# Shaping a nanobody against ELP6

A surface that mixes charged, polar and hydrophobic groups poses a chemical problem: a binder must cover the oily parts while replacing the hydrogen bonds that the others make with water. Here that surface belongs to human Elongator complex protein 6 (ELP6), and the binder is a 124-residue nanobody. All structures and binding effects below are computed estimates that await experimental testing.

Target sequence: MFVELNNLLNTTPDRAEQGKLTLLCDAKTDGSFLVHHFLSFYLKANCKVCFVALIQSFSHYSIVGQKLGVSLTMARERGQLVFLEGLKSAVDVVFQAQKEPHPLQFLREANAGNLKPLFEFVREALKPVDSGEARWTYPVLLVDDLSVLLSLGMGAVAVLDFIHYCRATVCWELKGNMVVLVHDSGDAEDEENDILLNGLSHQSHLILRAEGLATGFCRDVHGQLRILWRRPSQPAVHRDQSFTYQYKIQDKSVSFFAKGMSPAVL

Starting nanobody: QVQLVESGGGLVQAGGSLRLSCAASGRTFSRYAMAWFRRAPGKEREFVAAISRSGKYTFYTDSVEGRFTISRDHAKNTVSLQMNSLRPEDTAVYYCAADTSGFFLTSPDEYDYWGQGTRVTVSA

This is the structural model for those sequences.
């Protein structure tokens, strides 16, 4: 996890709020460092984690996890991490002769648009265990990324319904947290991306938006992060709070600088 | 870079209707989420309504929902606010705003571009 990001969010693994949906998004830049942050954060918080990885491999997340001080292999072995690897499973799901139920069965043409099996997988992965002690602090769902579902021909409404059912189960019933990534295409004619992005923002308690710089890359600044605190269950009369920082990504850390402050003045 | 010019303000009696328009200049209109804000005398700007880049998603503050309708026309580079069932508390200077982030945000600090405003007065 990135300590400087925790400072901006005023949180630590031992005092994070529960029952929240966090939306991660990026525009003209790669925001995946945010996914790695929250994955390591919740594993260090002793949470039960269900991670739906629709493109990248377990190996990819494991390599970055080691740099951030977590072993995804050990987390999976001890039952803390349930990892669904979309690309690895795609061949098995599509070519499976017996057509057994699968969380990713929407990859089969006859099941296109049906995300109920994926929701059932998430619910089963995060349900409370009947052991005598609570082993995990709370459940967490991470999805990297929902834009892949649109690319596979899902409608934005179907994806929003899936997230609504996950919120009702994970956030409301189980008092856990959700973190989802959506790429912003920036294209007004991409109506499904626009509907998904705005529909999720309306349901979110926190939005982290990584943006490319208007002037392009420089060696000391890699992008801009907008942090938006929301209250989706309250009347719109309550003011949202928004903060903007420039950032620089390093091998094991991310540095943040307040937008609008000149280092040369200080 | 975009310039925004509001029009259509004026004096109207309570219960009446008014249509505001915001003309945008520049080739990038389709990249912006658009919003209306208003500023009553002695108060800060407050959010009224927003519309997504595609025009398919809209959001309203509670006090205007059901009475006001935001729309956009990509061919004319305009955003409109149809205001029905007007009340004296709707009296304000109305501002058009544009934002590149694409989110429905209620904070003025999130909007990069602003018009000069158009005055709406609703008499009792």
């Amino acid at each position: 996890m990135f300590v400087e990001l925790n400072n901006l969010l005023n949180t630590t693994p031992d005092r994070a709020e529960q029952g929240k949906l966090t939306l991660l998004c990026d525009a003209k830049t790669d925001g995946s460092f945010l996914v790695h942050h929250f994955l390591s954060f919740y594993l260090k918080a002793n949470c039960k984690v269900c991670f739906v990885a629709l493109i990248q491999s377990f190996s990819h997340y494991s390599i970055v996890g080691q740099k951030l001080g977590v072993s995804l292999t050990m987390a999976r072995e001890r039952g803390q991490l349930v990892f669904l690897e979309g690309l690895k499973s795609a061949v098995d799901v599509v070519f499976q002769a017996q057509k057994e139920p699968h969380p990713l069965q929407f990859l089969r043409e006859a099941n296109a648009g049906n995300l109920k099996p994926l929701f059932e997988f998430v619910r089963e992965a995060l349900k409370p265990v009947d052991s005598g002690e609570a082993r995990w602090t709370y459940p967490v769902l991470l999805v990297d990324d929902l834009s892949v579902l649109l690319s596979l021909g899902m409608g934005a409404v179907a994806v929003l319904d899936f997230i609504h059912y996950c919120r009702a189960t994970v956030c409301w019933e189980l008092k856990g947290n959700m973190v989802v990534l959506v790429h912003d295409s920036g294209d007004a004619e991409d109506e499904e991306n626009d509907i998904l992005l705005n529909g999720l923002s309306h349901q979110s308690h926190l939005i982290l938006r990584a943006e490319g710089l208007a002037t392009g890359f420089c060696r000391d600044v890699h992008g801009q992060l907008r942090i938006l605190w929301r209250r989706p269950s309250q009347p719109a009369v309550h003011r949202d709070q928004s903060f903007t920082y420039q950032y620089k990504i390093q091998d094991k850390s991310v540095s943040f600088f307040a937008k609008g402050m000149s280092p040369a003045v200080l | 870079q975009v310039q925004l010019v509001e029009s259509g303000g004026g004096l109207v009696q309570a219960g009446g209707s008014l249509r505001l328009s915001c003309a945008a200049s520049g080739r990038t209109f389709s990249r912006y989420a658009m919003a209306w804000f208003r500023r009553a005398p002695g108060k800060e700007r407050e959010f009224v309504a927003a519309i997504s880049r595609s025009g398919k998603y809209t959001f309203y503050t509670d006090s205007v929902e059901g009475r006001f309708t935001i729309s956009r026309d990509h061919a004319k580079n305009t955003v409109s606010l149809q205001m029905n069932s007007l009340r004296p508390e709707d009296t304000a200077v109305y501002y058009c705003a544009a934002d590149t982030s694409g989110f429905f945000l209620t904070s003025p600090d999130e909007y990069d571009y602003w018009g000069q405003g158009t005055r709406v007065t609703v008499s009792a």

Numbering runs sequentially along each chain, without an antibody scheme. ELP6 residues are marked "target", and all others belong to the nanobody, whose three binding loops are CDR1, CDR2 and CDR3. Each trial mutates the parent sequence, meaning the best design so far.

## Across the binding loops

Problem 1. Is predicted binding preserved, improved or reduced following S52N and Y57N in CDR2 and E110S in CDR3?

Solution. Reduced. The mutations remove an aromatic ring and a negative charge, but neither design can be placed reliably on the target, so contacts offer no explanation. The parent sequence stays.

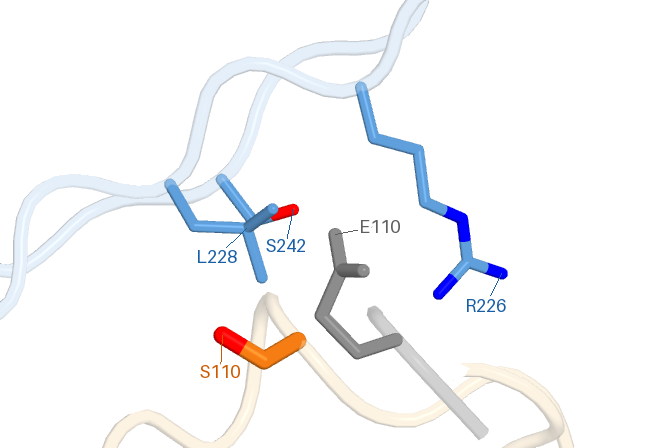
E110S near target R226, L228 and S242, with the old side chain gray, the new one orange and target residues blue. Here and below, any dashes link polar atoms that lie close in one sampled model; the text counts only contacts that most of the models share.

Problem 2. Does a variant with A33V in CDR1 and F104Y in CDR3 outperform the parent sequence in predicted binding?

Solution. No, it underperforms and is dropped. Both side chains grow slightly, and there is still no dependable model of the complex from which to read a cause.

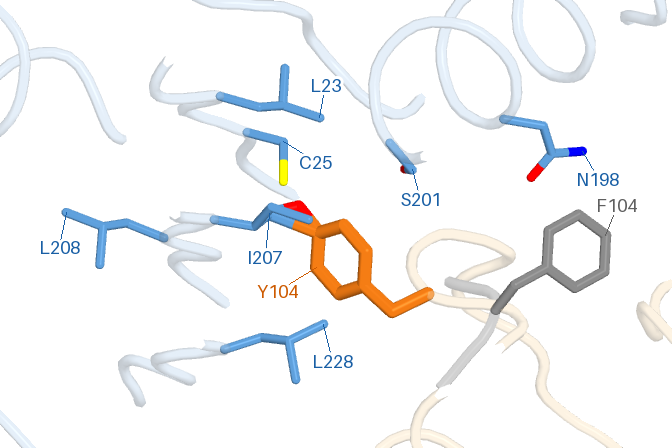
F104Y with target residues including N198, S201, I207 and L228.

Problem 3. How should a variant with S52H and S54R in CDR2 and G102Q in CDR3 rank against the parent sequence?

Solution. Below it, by prediction, so it is set aside. Three small residues become bulkier, but the binding geometry remains uncertain and none can be singled out.

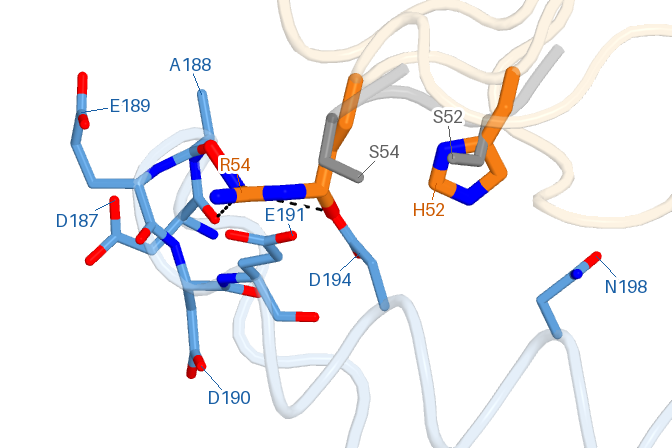
S52H and S54R with target residues including E189, E191, D194 and N198.

Problem 4. Are K56G in CDR2, E65K in the framework and F104W in CDR3 together positive, negative or null for predicted affinity?

Solution. Slightly positive, and all three carry forward. The nanobody now takes a well-defined position. W104 rests against target N198 and H202 on a helix, with a backbone hydrogen bond to target N198. G56 grazes target E191, D194 and I195, while K65 makes no lasting contact. The larger ring may help seat CDR3, though its effect is not isolated.

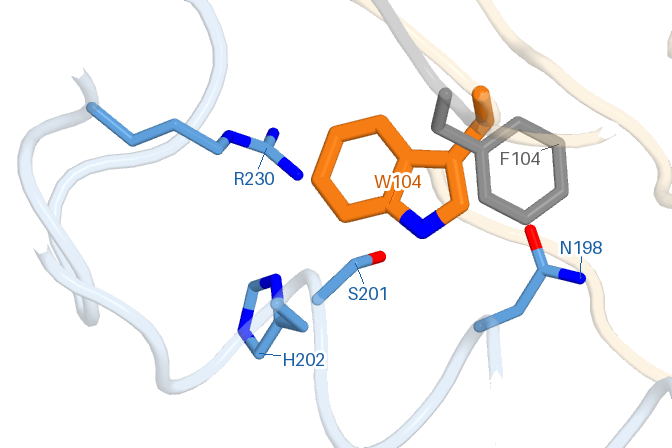
F104W with target N198, S201, H202 and R230.

## CDR3 and the CDR1 rim

Problem 5. Do L105M and E110D, both in CDR3, preserve, improve or reduce predicted binding?

Solution. They reduce it, and the parent sequence stays. In the parent, L105 lies against target L228, while E110 forms a salt bridge with target R226 and hydrogen bonds with target S242. Both mutations are conservative, yet the variant has no reliable placement. Their separate effects are unknown.

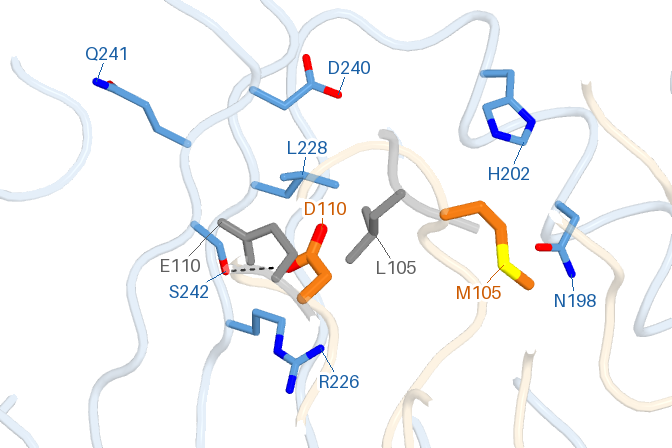
L105M and E110D with target residues including R226, L228 and S242.

Problem 6. Is the CDR1 variant S30R expected to outperform the parent sequence?

Solution. No, it probably underperforms and is not kept. S30 only brushes target A188, and with arginine the model of the complex becomes uncertain. So slight a contact does not explain the result.

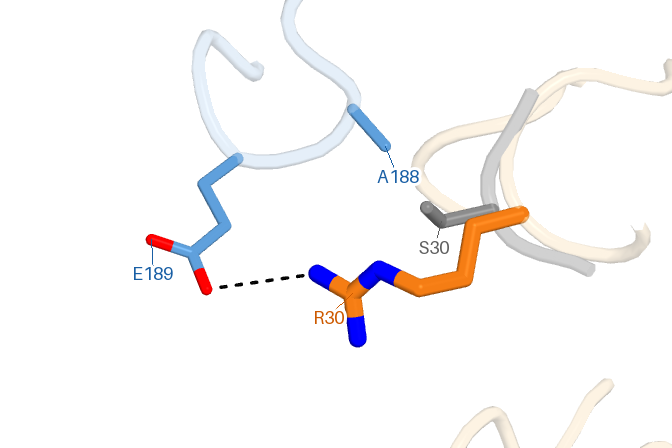
S30R beside target A188 and E189.

Problem 7. Where should S30R combined with the CDR3 mutations F103Y, W104Y and L105M rank against the parent sequence?

Solution. Far above it in predicted binding, and all four carry forward. Y103 keeps the phenylalanine's contacts with target L197, S201, I207 and R209, and trades target L23 and C25 for L228. Y104 retains the backbone hydrogen bond to target N198, adds one to target R230, and hydrogen-bonds to target H202. It also packs against those last two residues.

M105 meets target L228 as leucine did, and R30 only skims target A188. Tyrosine plausibly suits this partly polar patch by pairing a ring with a hydroxyl, but the gain belongs to the group. Notice that S30R and L105M both appear in earlier rejected variants.

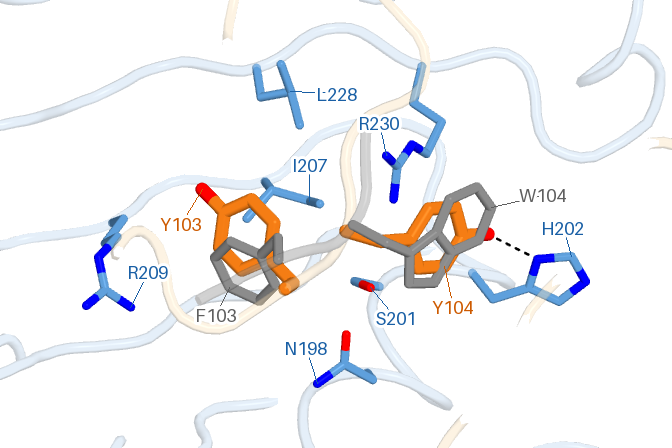
F103Y and W104Y with target residues including N198, H202, I207, R209 and R230.

Problem 8. Taken together, are R27F, R31T and A33V in CDR1, the framework reversal K65E, and E110D in CDR3 positive, negative or null for affinity?

Solution. Positive, by prediction, and this becomes the parent sequence. Positions 27, 31, 33 and 65 have no persistent target contact before or after. The shorter D110 keeps a hydrogen bond to target S242 but loses the packing and the bond to that residue's backbone.

Elsewhere, R30 settles against target A188, and T106 gains a hydrogen bond to the backbone of target D240 as S107 loses its packing there. The loops may be adjusting indirectly, with no single mutation identifiable as the cause.

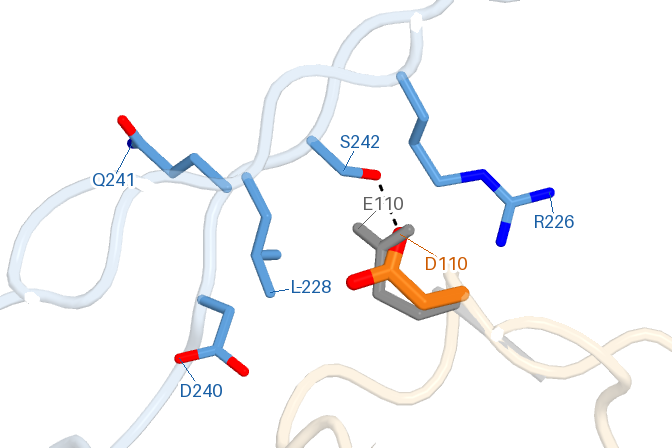
E110D with target R226, L228, D240, Q241 and S242.

Problem 9. Is predicted binding preserved, improved or reduced following T31R in CDR1, T61E in the framework and D110E in CDR3?

Solution. Preserved, so the parent sequence stays. Positions 31 and 61 make no stable target contact in either form. E110 keeps the hydrogen bond to target S242 and adds packing, which suggests that either acid can serve.

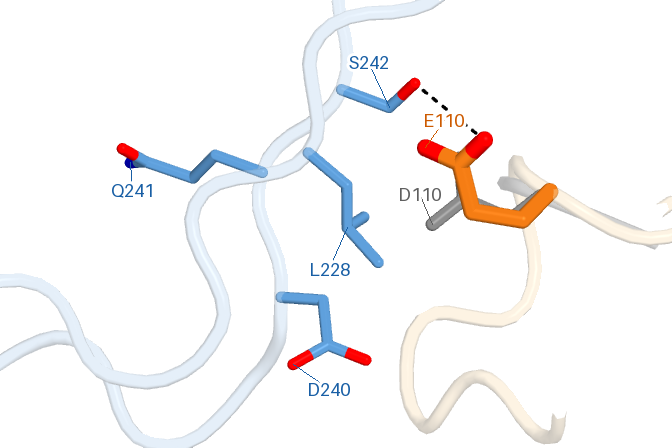
D110E with target L228, D240, Q241 and S242.

Problem 10. Does D110S alone outperform the parent sequence in predicted binding?

Solution. No, it falls far short and is discarded. D110 hydrogen-bonds to target S242, whereas the serine variant cannot be placed with confidence. Serine can also form hydrogen bonds, so the likely loss is the acid's reach or its charge, with target R226 nearby.

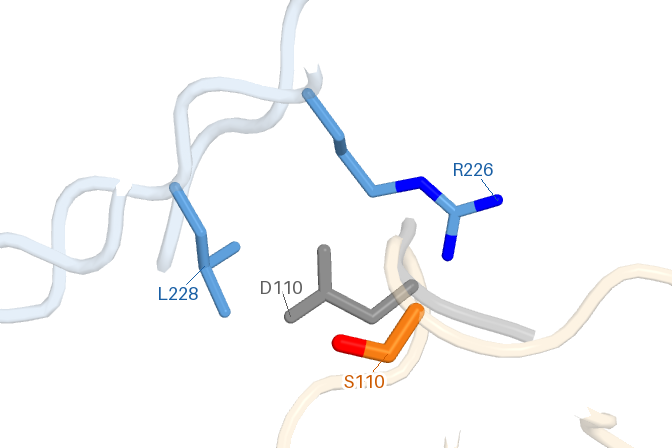
D110S with target R226 and L228, the old binder laid onto the new pose.

## Along the target helix

Problem 11. How should the CDR2 variant F59H rank against the parent sequence?

Solution. Slightly above it, as computed, and H59 is kept. F59 packs against target H202, while histidine makes only glancing contact. A smaller, more polar ring may suit this spot, but the contacts alone do not account for the gain.

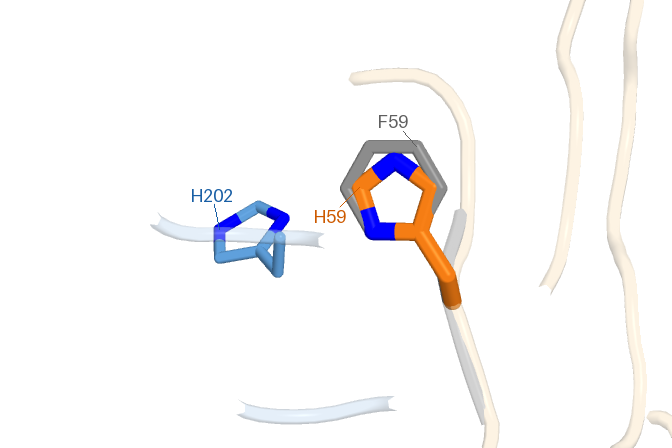
F59H beside target H202.

Problem 12. Is G102L in CDR3 positive, negative or null for predicted affinity?

Solution. Strongly negative, so glycine stays. G102 makes a backbone hydrogen bond to target N198, and with leucine no trustworthy binding geometry emerges. Having no side chain, glycine probably permits a close approach or a backbone bend that leucine cannot match.

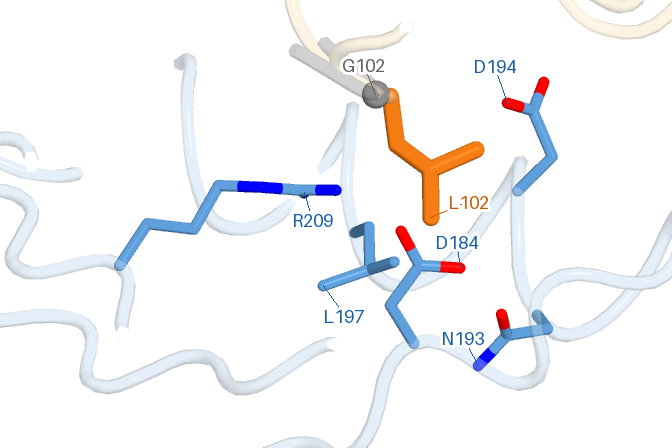
G102L with target D184, N193, D194, L197 and R209.

## Beside the target's charged loops

Problem 13. Do T31R in CDR1 and D109E and D110E in CDR3 preserve, improve or reduce predicted binding?

Solution. They preserve it, and the parent sequence is unchanged. Neither position 31 nor 109 engages the target steadily, before or after. E110 keeps the hydrogen bond to target S242, adds packing and avoids aspartate's closeness to the like-charged target D240, without evident net benefit.

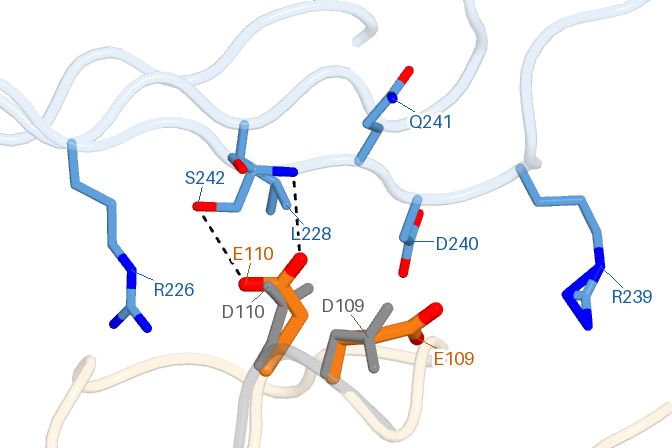
D109E and D110E with target residues including R226, R239, D240 and S242.

Problem 14. Is the CDR1 variant R30F predicted to outperform the parent sequence?

Solution. No, it underperforms, and arginine stays. In the current parent, R30 forms a salt bridge with target E189, while F30 instead leans on target A188. Farther away, E44 and P108 lose their contacts with target R239, and T106 loses its bond to the backbone of target D240, although S107 gains packing there. The new packing apparently fails to repay these losses.

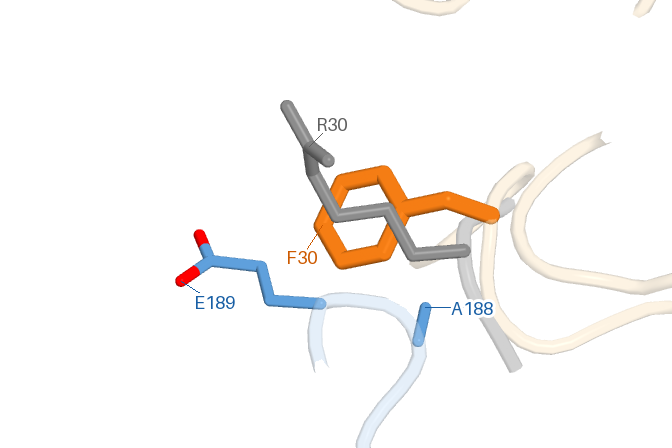
R30F beside target A188 and E189.

## The whole interface

The best design comes from trial 11 and is predicted to bind far better than the start. It carries R27F, S30R, R31T, A33V, K56G, F59H, F103Y, F104Y and E110D.

Final nanobody: QVQLVESGGGLVQAGGSLRLSCAASGFTFRTYVMAWFRRAPGKEREFVAAISRSGGYTHYTDSVEGRFTISRDHAKNTVSLQMNSLRPEDTAVYYCAADTSGYYMTSPDDYDYWGQGTRVTVSA

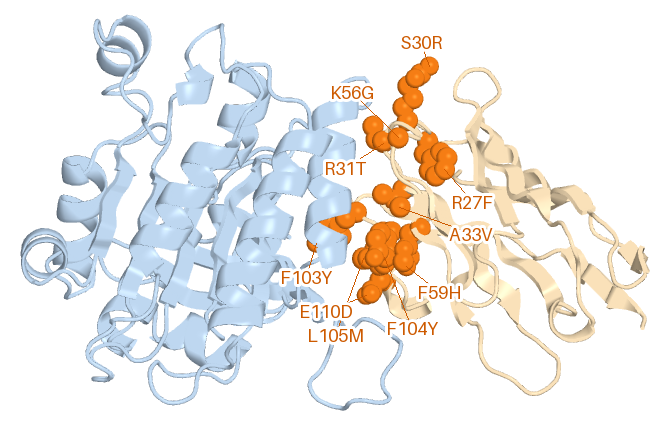
The final complex, with the target pale blue, the binder pale orange and side chains that differ from the start as orange spheres.

The predictions favor an interface centered on CDR3: glycine at 102 against target N198, a tyrosine at 103 covering target L197, I207 and L228, and another at 104 engaging target H202 and R230. They also favor an acid of either length at 110, bonded to target S242, and slightly prefer histidine to phenylalanine at 59.

Complementary charges surround this center. In the final context, arginine is favored at 30, opposite target E189. The model also pairs E44 with target R239, R53 with target D184 and D194, and D99 with target R226, though no trial mutates those three positions. Small polar residues add hydrogen bonds, S52 and S54 to target D194 and T106 to target D240.

The changes to avoid, according to these predictions, are bulk at 102, a short neutral side chain at 110, and a hydrophobic ring in place of the charge at 30.